# A minibinder on a Xaa-Pro dipeptidyl-peptidase domain

The starting design is a 78-residue minibinder that lays two helices across strands and neighbouring loops of its target, the Xaa-Pro dipeptidyl-peptidase C-terminal domain-containing protein from Terriglobia. The target sequence shown may be just one domain of that protein.

Target: MSNPNAAAYIVQGIGGNTEGSGYRWAFAHPVLRFQIPAIEHPKFILDFALPSETFRVTGPVTLTIAFNGHMFDRPRFDTAGLQHYEREVPPGLLHPDSINLVSIDPDKVYTAPADGAKLGFPLSRAGFIE

Starting design: NRMLETIVRMLNYSEENYKDTIKFILWVLFGGKENSSYRRAVKELQKMSKEEVIKAFREYDESGKYIRLPDGEKVRVN

Binder helix 1 runs along target Leu82, His84 and Ile45, while helix 2 covers Tyr23, Ala49, Pro122 and another side of Leu82. All structures and binding effects here are computed, not measured, and may be mistaken. Each candidate carries substitutions in the binder and is compared with the parent sequence, meaning the best design up to that point.

## Helix 1 and the adjoining loop

Q: Binder Asn17, in the loop between the helices, has no steady contact with the target. What does N17Q do?

A: Predicted binding is greatly reduced, and the candidate has no reliable pose. The contacts do not explain this, though the loop may need the shorter amide to hold its shape.

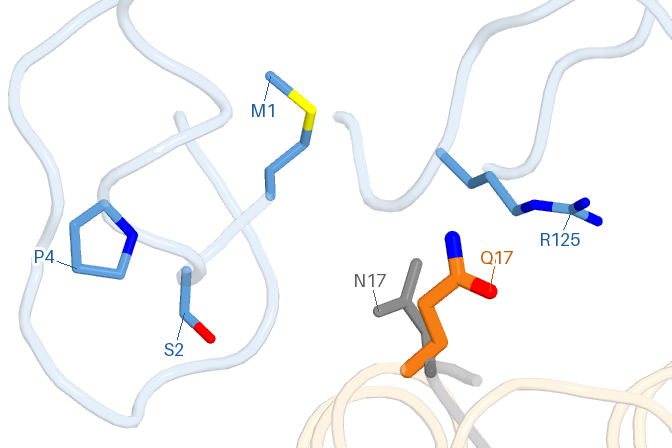
N17Q near target Met1, Ser2, Pro4 and Arg125, with the old side chain gray, the new one orange and target residues blue. The close-ups each come from a single predicted structure, whose polar contacts are dashed; the text goes by what most predictions agree on, which may be fewer bonds.

Q: In helix 1, Arg9 rests on target His84. Tyr13 lies against target Ile45, His84, Glu86 and Ile129, hydrogen-bonds to Glu86 and has a backbone hydrogen bond with Arg125. How do R9K and Y13K fare together?

A: The pair is predicted to bind more tightly and becomes the parent sequence. Lys9 stays on His84. Lys13 keeps Ile45, His84 and the backbone bond, leaves Ile129 and forms a salt bridge with Glu86. That charge pair may help, but the two substitutions cannot be credited separately.

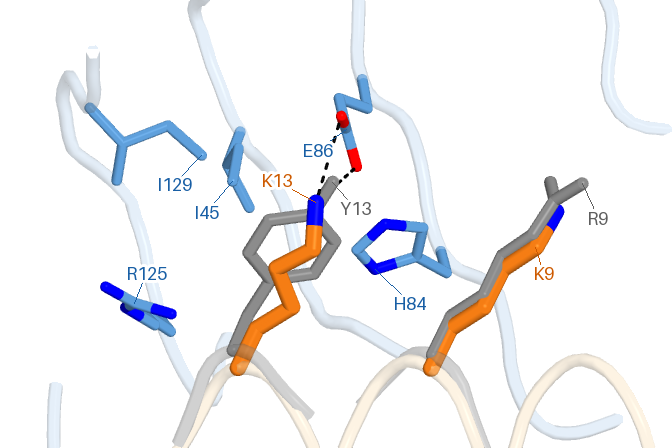
Y13K and R9K, shown with target Ile45, His84, Glu86, Arg125 and Ile129.

Q: Arg2, early in helix 1, forms a salt bridge with target Asp78. What happens with R2G?

A: Predicted binding is essentially unchanged, so Arg2 stays. Glycine makes no lasting contact, which suggests the bridge is worth little, as is common for charge pairs exposed to water.

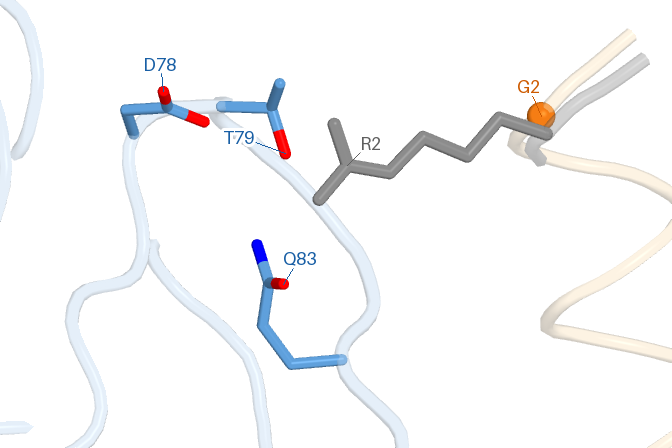
R2G beside target Asp78, Thr79 and Gln83.

Q: Binder Lys13 touches target Ile45 and His84 and pairs with Glu86. What follows from reversing its charge with K13D?

A: Predicted binding is improved, and Asp13 is carried forward. It contacts Ile45 and Asp47 and hydrogen-bonds to His84, while binder Met10 gains contact with target Gln83. The negative charges of target Asp47 and Glu86 are close and should repel it, so the new bond and closer packing may outweigh that cost.

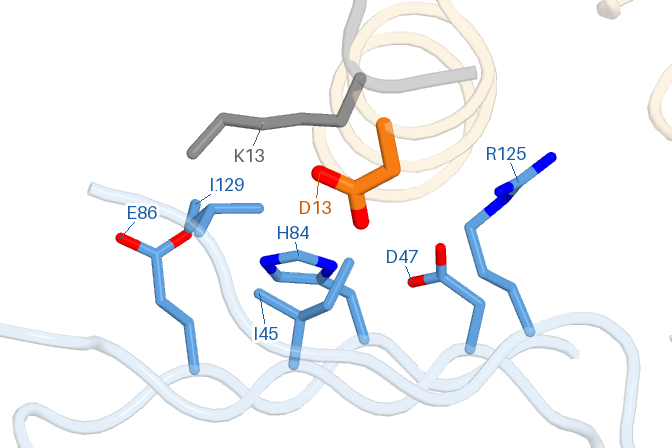
K13D among target Ile45, Asp47, His84, Glu86 and Arg125.

## Where the two helices meet the target

Q: Lys9 lies on target His84, and Asp20 in helix 2 touches and hydrogen-bonds to target Ser2. What comes of K9R with D20S?

A: The candidate scores about level with the parent sequence, which is kept. Arg9 still meets His84, and Ser20 keeps the Ser2 bond while touching target Gly20. Binder Glu15 gains a salt bridge with target Arg125, but binder Lys23 loses hold of target Gly20 and Ser21. These shifts may cancel.

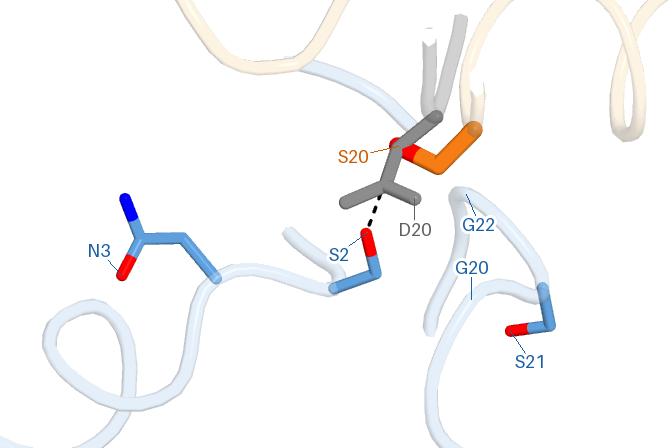
D20S next to target Ser2, Asn3, Gly20, Ser21 and Gly22.

Q: Binder Asp13 sits against target Ile45 and Asp47 and bonds to His84. What is the effect of D13P?

A: Predicted binding is far weaker. Pro13 loses those contacts and only grazes target Arg125, and binder Met10 leaves target Gln83. Proline has no polar side chain for His84 and no backbone NH, so it probably also distorts this end of helix 1.

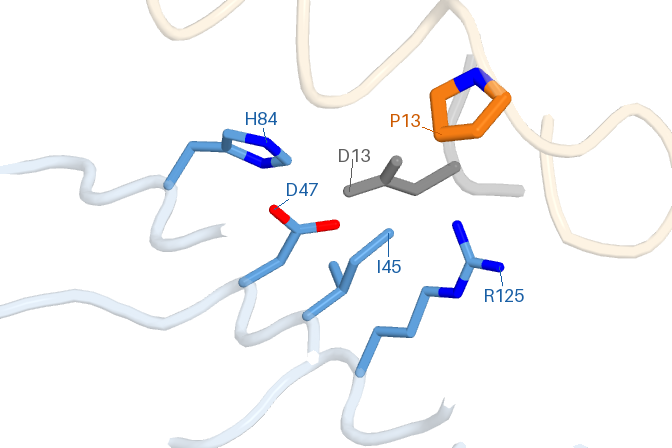
D13P with target Ile45, Asp47, His84 and Arg125.

Q: In helix 2, Phe24 nestles among target Gly22, Tyr23, Phe48, Ala49, Leu82, Pro122 and Ser124, and Ile25 touches Leu82. How does F24L with I25R compare?

A: It scores far below the parent sequence, with no dependable pose. Leucine may underfill the space the ring occupies, and arginine brings a charge to a nonpolar contact. Either or both could be responsible.

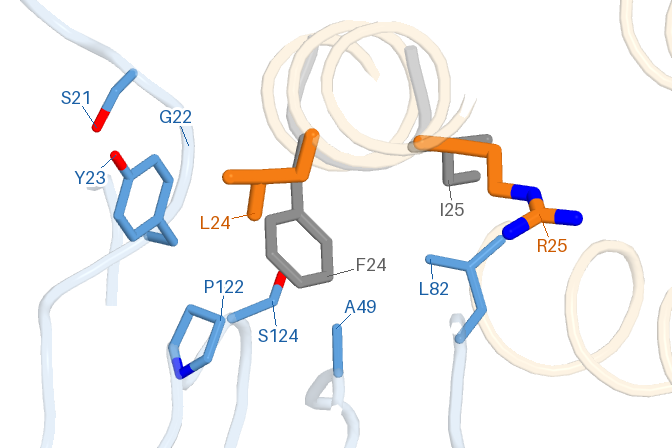
F24L and I25R laid onto the parent's pose, with target Tyr23, Ala49, Leu82, Pro122 and Ser124.

Q: Binder Met10 lies across target Asp47, Leu82 and Gln83, one helical turn from Asp13 and its bond to target His84. What do M10N and D13Q do together?

A: They are expected to hurt badly, and the binder finds no convincing placement. Asparagine may be too small to replace methionine's packing, and glutamine may be poorly placed for His84. Their effects cannot be separated.

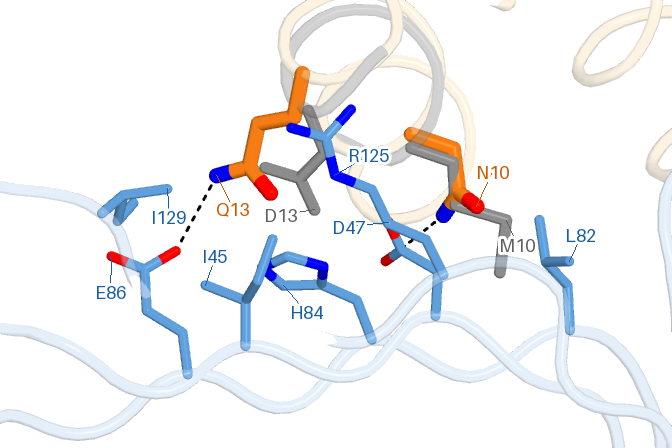
D13Q and M10N near target Ile45, Asp47, Leu82, His84 and Glu86.

Q: Leu29 in helix 2 only brushes target Leu82. What does L29F change?

A: This candidate is predicted to bind much more weakly, even though Phe29 now packs against Leu82. The added contact does not account for the result. Perhaps the bulky ring disturbs the binder's own packing.

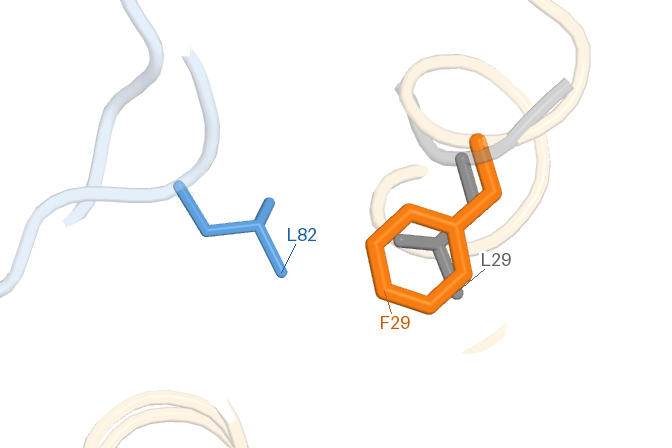
L29F beside target Leu82.

Q: Binder Phe24 occupies the patch around target Tyr23, Phe48 and Pro122. How does the single substitution F24M fare?

A: Predicted binding drops sharply, leaving no trustworthy pose. Methionine is hydrophobic too, but flexible and without a flat face. The patch seems to favor an aromatic ring, which also fits the earlier leucine candidate.

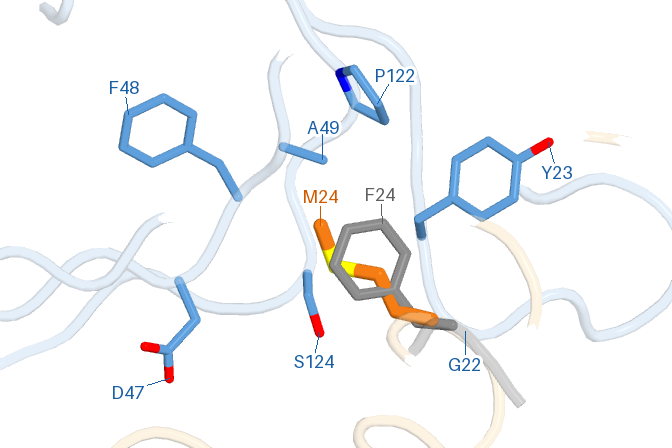
F24M among target Gly22, Tyr23, Phe48, Ala49, Pro122 and Ser124.

## Around target Arg125, Gly20 and Leu82

Q: Ser14, at the end of helix 1, makes only glancing contact with target Arg125. What does S14D bring?

A: Predicted binding is about the same, and Ser14 stays. Asp14 leans on Arg125 and forms a salt bridge, but the attraction may only repay the cost of stripping water from both charges.

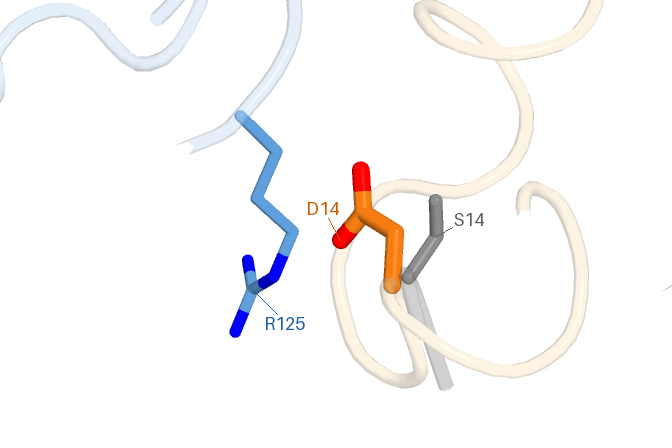
S14D beside target Arg125.

Q: Binder Asp20 touches and hydrogen-bonds to target Ser2. What happens with D20A?

A: Predicted binding is stronger, and this becomes the parent sequence. Ala20 settles against target Gly20. Binder Glu15 pairs with target Arg125, and binder Asn17 hydrogen-bonds to target Asn3. Meanwhile binder Met10 loses target Gln83, and binder Lys23 loses its bond and packing with target Gly20. Alanine favors helices and is easy to bury, which may explain a gain not seen in the Ser20 candidate, though that one also carries K9R.

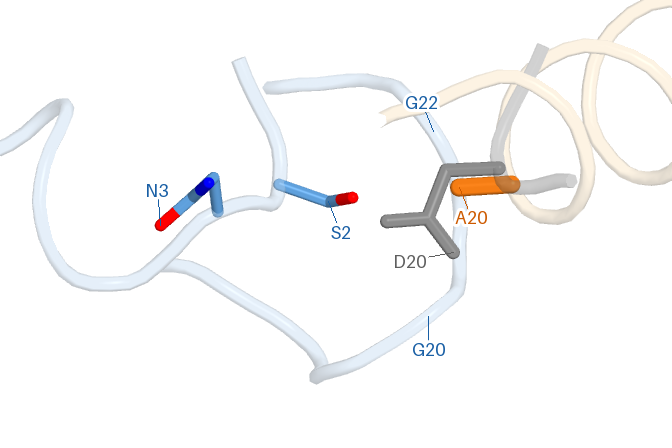
D20A with target Ser2, Asn3, Gly20 and Gly22.

Q: Binder Met10 touches target Asp47 and Leu82, and Val28 in helix 2 touches target Ala49, Gly81 and Leu82. What is the result of M10H with V28I?

A: Predicted binding hardly moves, and neither is adopted. His10 contacts Asp47 and Phe48 and hydrogen-bonds to the Gln83 backbone, while Ile28 keeps valine's partners and adds Pro51. However, binder positions 7 and 10 both leave Leu82, and Asn17 loses its bond to target Asn3, so gains and losses may balance.

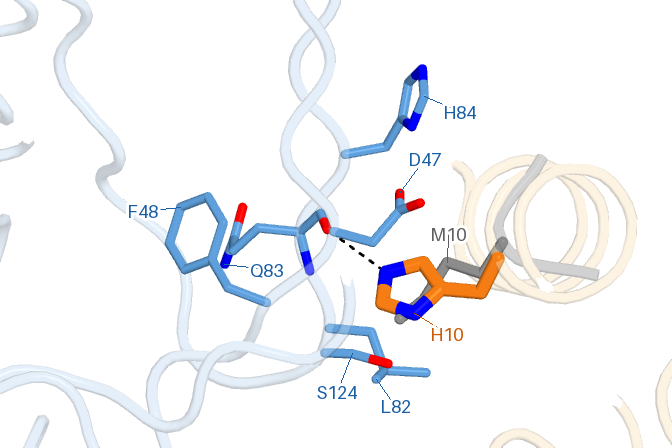
M10H among target Asp47, Phe48, Leu82, Gln83 and His84.

Q: Lys23 in helix 2 now just skims target Gly20 and Ser21. What about K23Q?

A: Predicted binding is much reduced, and the pose becomes uncertain. Such light contacts do not explain it. Lysine might steady the helix by pairing with the binder's own acidic residues.

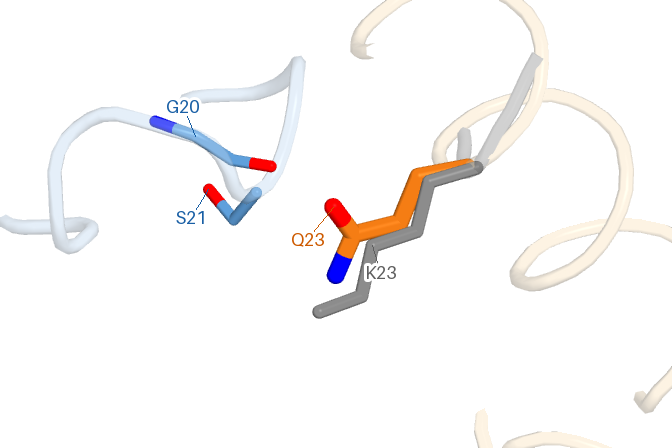
K23Q near target Gly20 and Ser21.

Q: Glu15 in the binder's loop forms a salt bridge with target Arg125. What does E15Q do?

A: The candidate scores much like the parent sequence, so Glu15 remains. Gln15 scarcely reaches Arg125. Binder Asn17 loses target Asn3, while binder Met10 regains target Gln83. As with S14D, a charge pair at Arg125 appears to matter little.

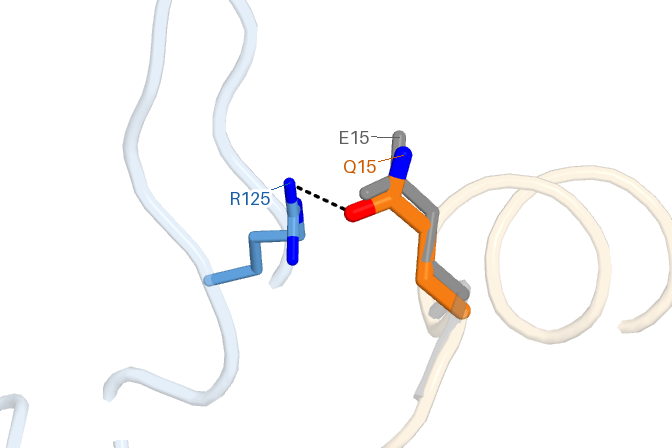
E15Q beside target Arg125.

## The helix faces near target Gln83 and Ser124

Q: Thr6 in helix 1 rests on target Leu82 and Gln83. How does T6A compare?

A: It is predicted to bind more weakly. Ala6 keeps Leu82 but not Gln83, although binder Met10 picks up Gln83 and binder Leu29 moves onto Leu82. Threonine's larger, branched side chain probably covers this strand better.

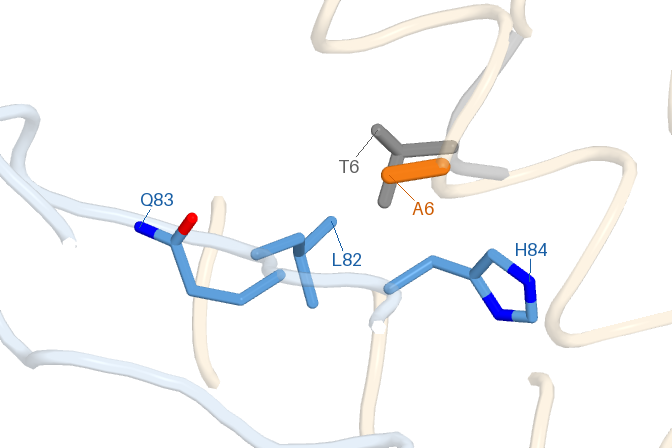
T6A with target Leu82, Gln83 and His84.

Q: Thr21 in helix 2 lightly touches target Ser124. What follows from T21S?

A: Predicted binding is reduced. Ser21 has no steady target contact. Binder Lys23 recovers its hold on target Gly20, but binder Glu15, Asn17 and Ala20 lose their respective partners Arg125, Asn3 and Gly20. Threonine's methyl group may help position this part of the binder.

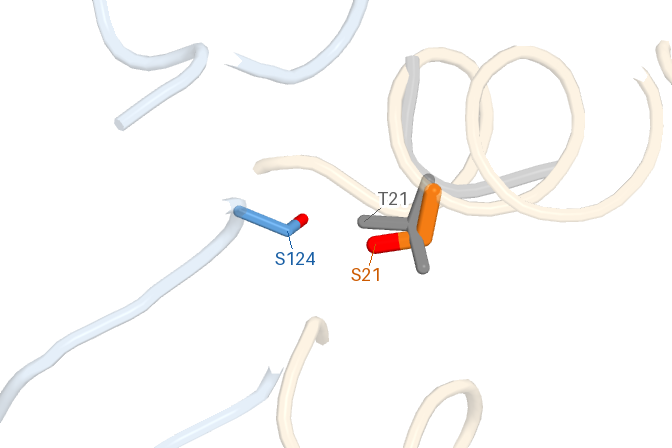
T21S beside target Ser124.

## The whole interface

The best design overall is the D20A candidate, which differs from the start by R9K, Y13D and D20A. Its predicted binding is far stronger than that of the starting design, and its interface is modelled with confidence.

Final design: NRMLETIVKMLNDSEENYKATIKFILWVLFGGKENSSYRRAVKELQKMSKEEVIKAFREYDESGKYIRLPDGEKVRVN

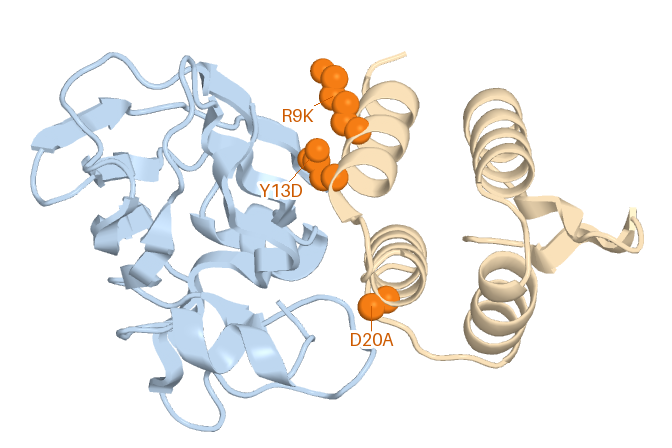
The final complex, with the target pale blue, the binder pale orange and side chains that differ from the start as orange spheres.

The predictions favor an aromatic ring at binder position 24, set among target Tyr23, Phe48, Ala49 and Pro122, with Trp27 alongside. Target Leu82 is covered by binder Thr6, Ile7, Met10, Ile25 and Val28, a largely nonpolar set, although His10 with Ile28 is tolerated. At binder position 13 they favor aspartate, which hydrogen-bonds to target His84 despite nearby negative charge. At position 20 they favor a small alanine against target Gly20.

Salt bridges to target Asp78 or Arg125 make little predicted difference. The predictions argue against proline at binder position 13, methionine at 24, phenylalanine at 29, the pairs F24L with I25R and M10N with D13Q, and trimming Thr6 or Thr21. They also favor keeping binder Asn17 and Lys23, where glutamine is expected to hurt greatly even though neither has much contact with the target.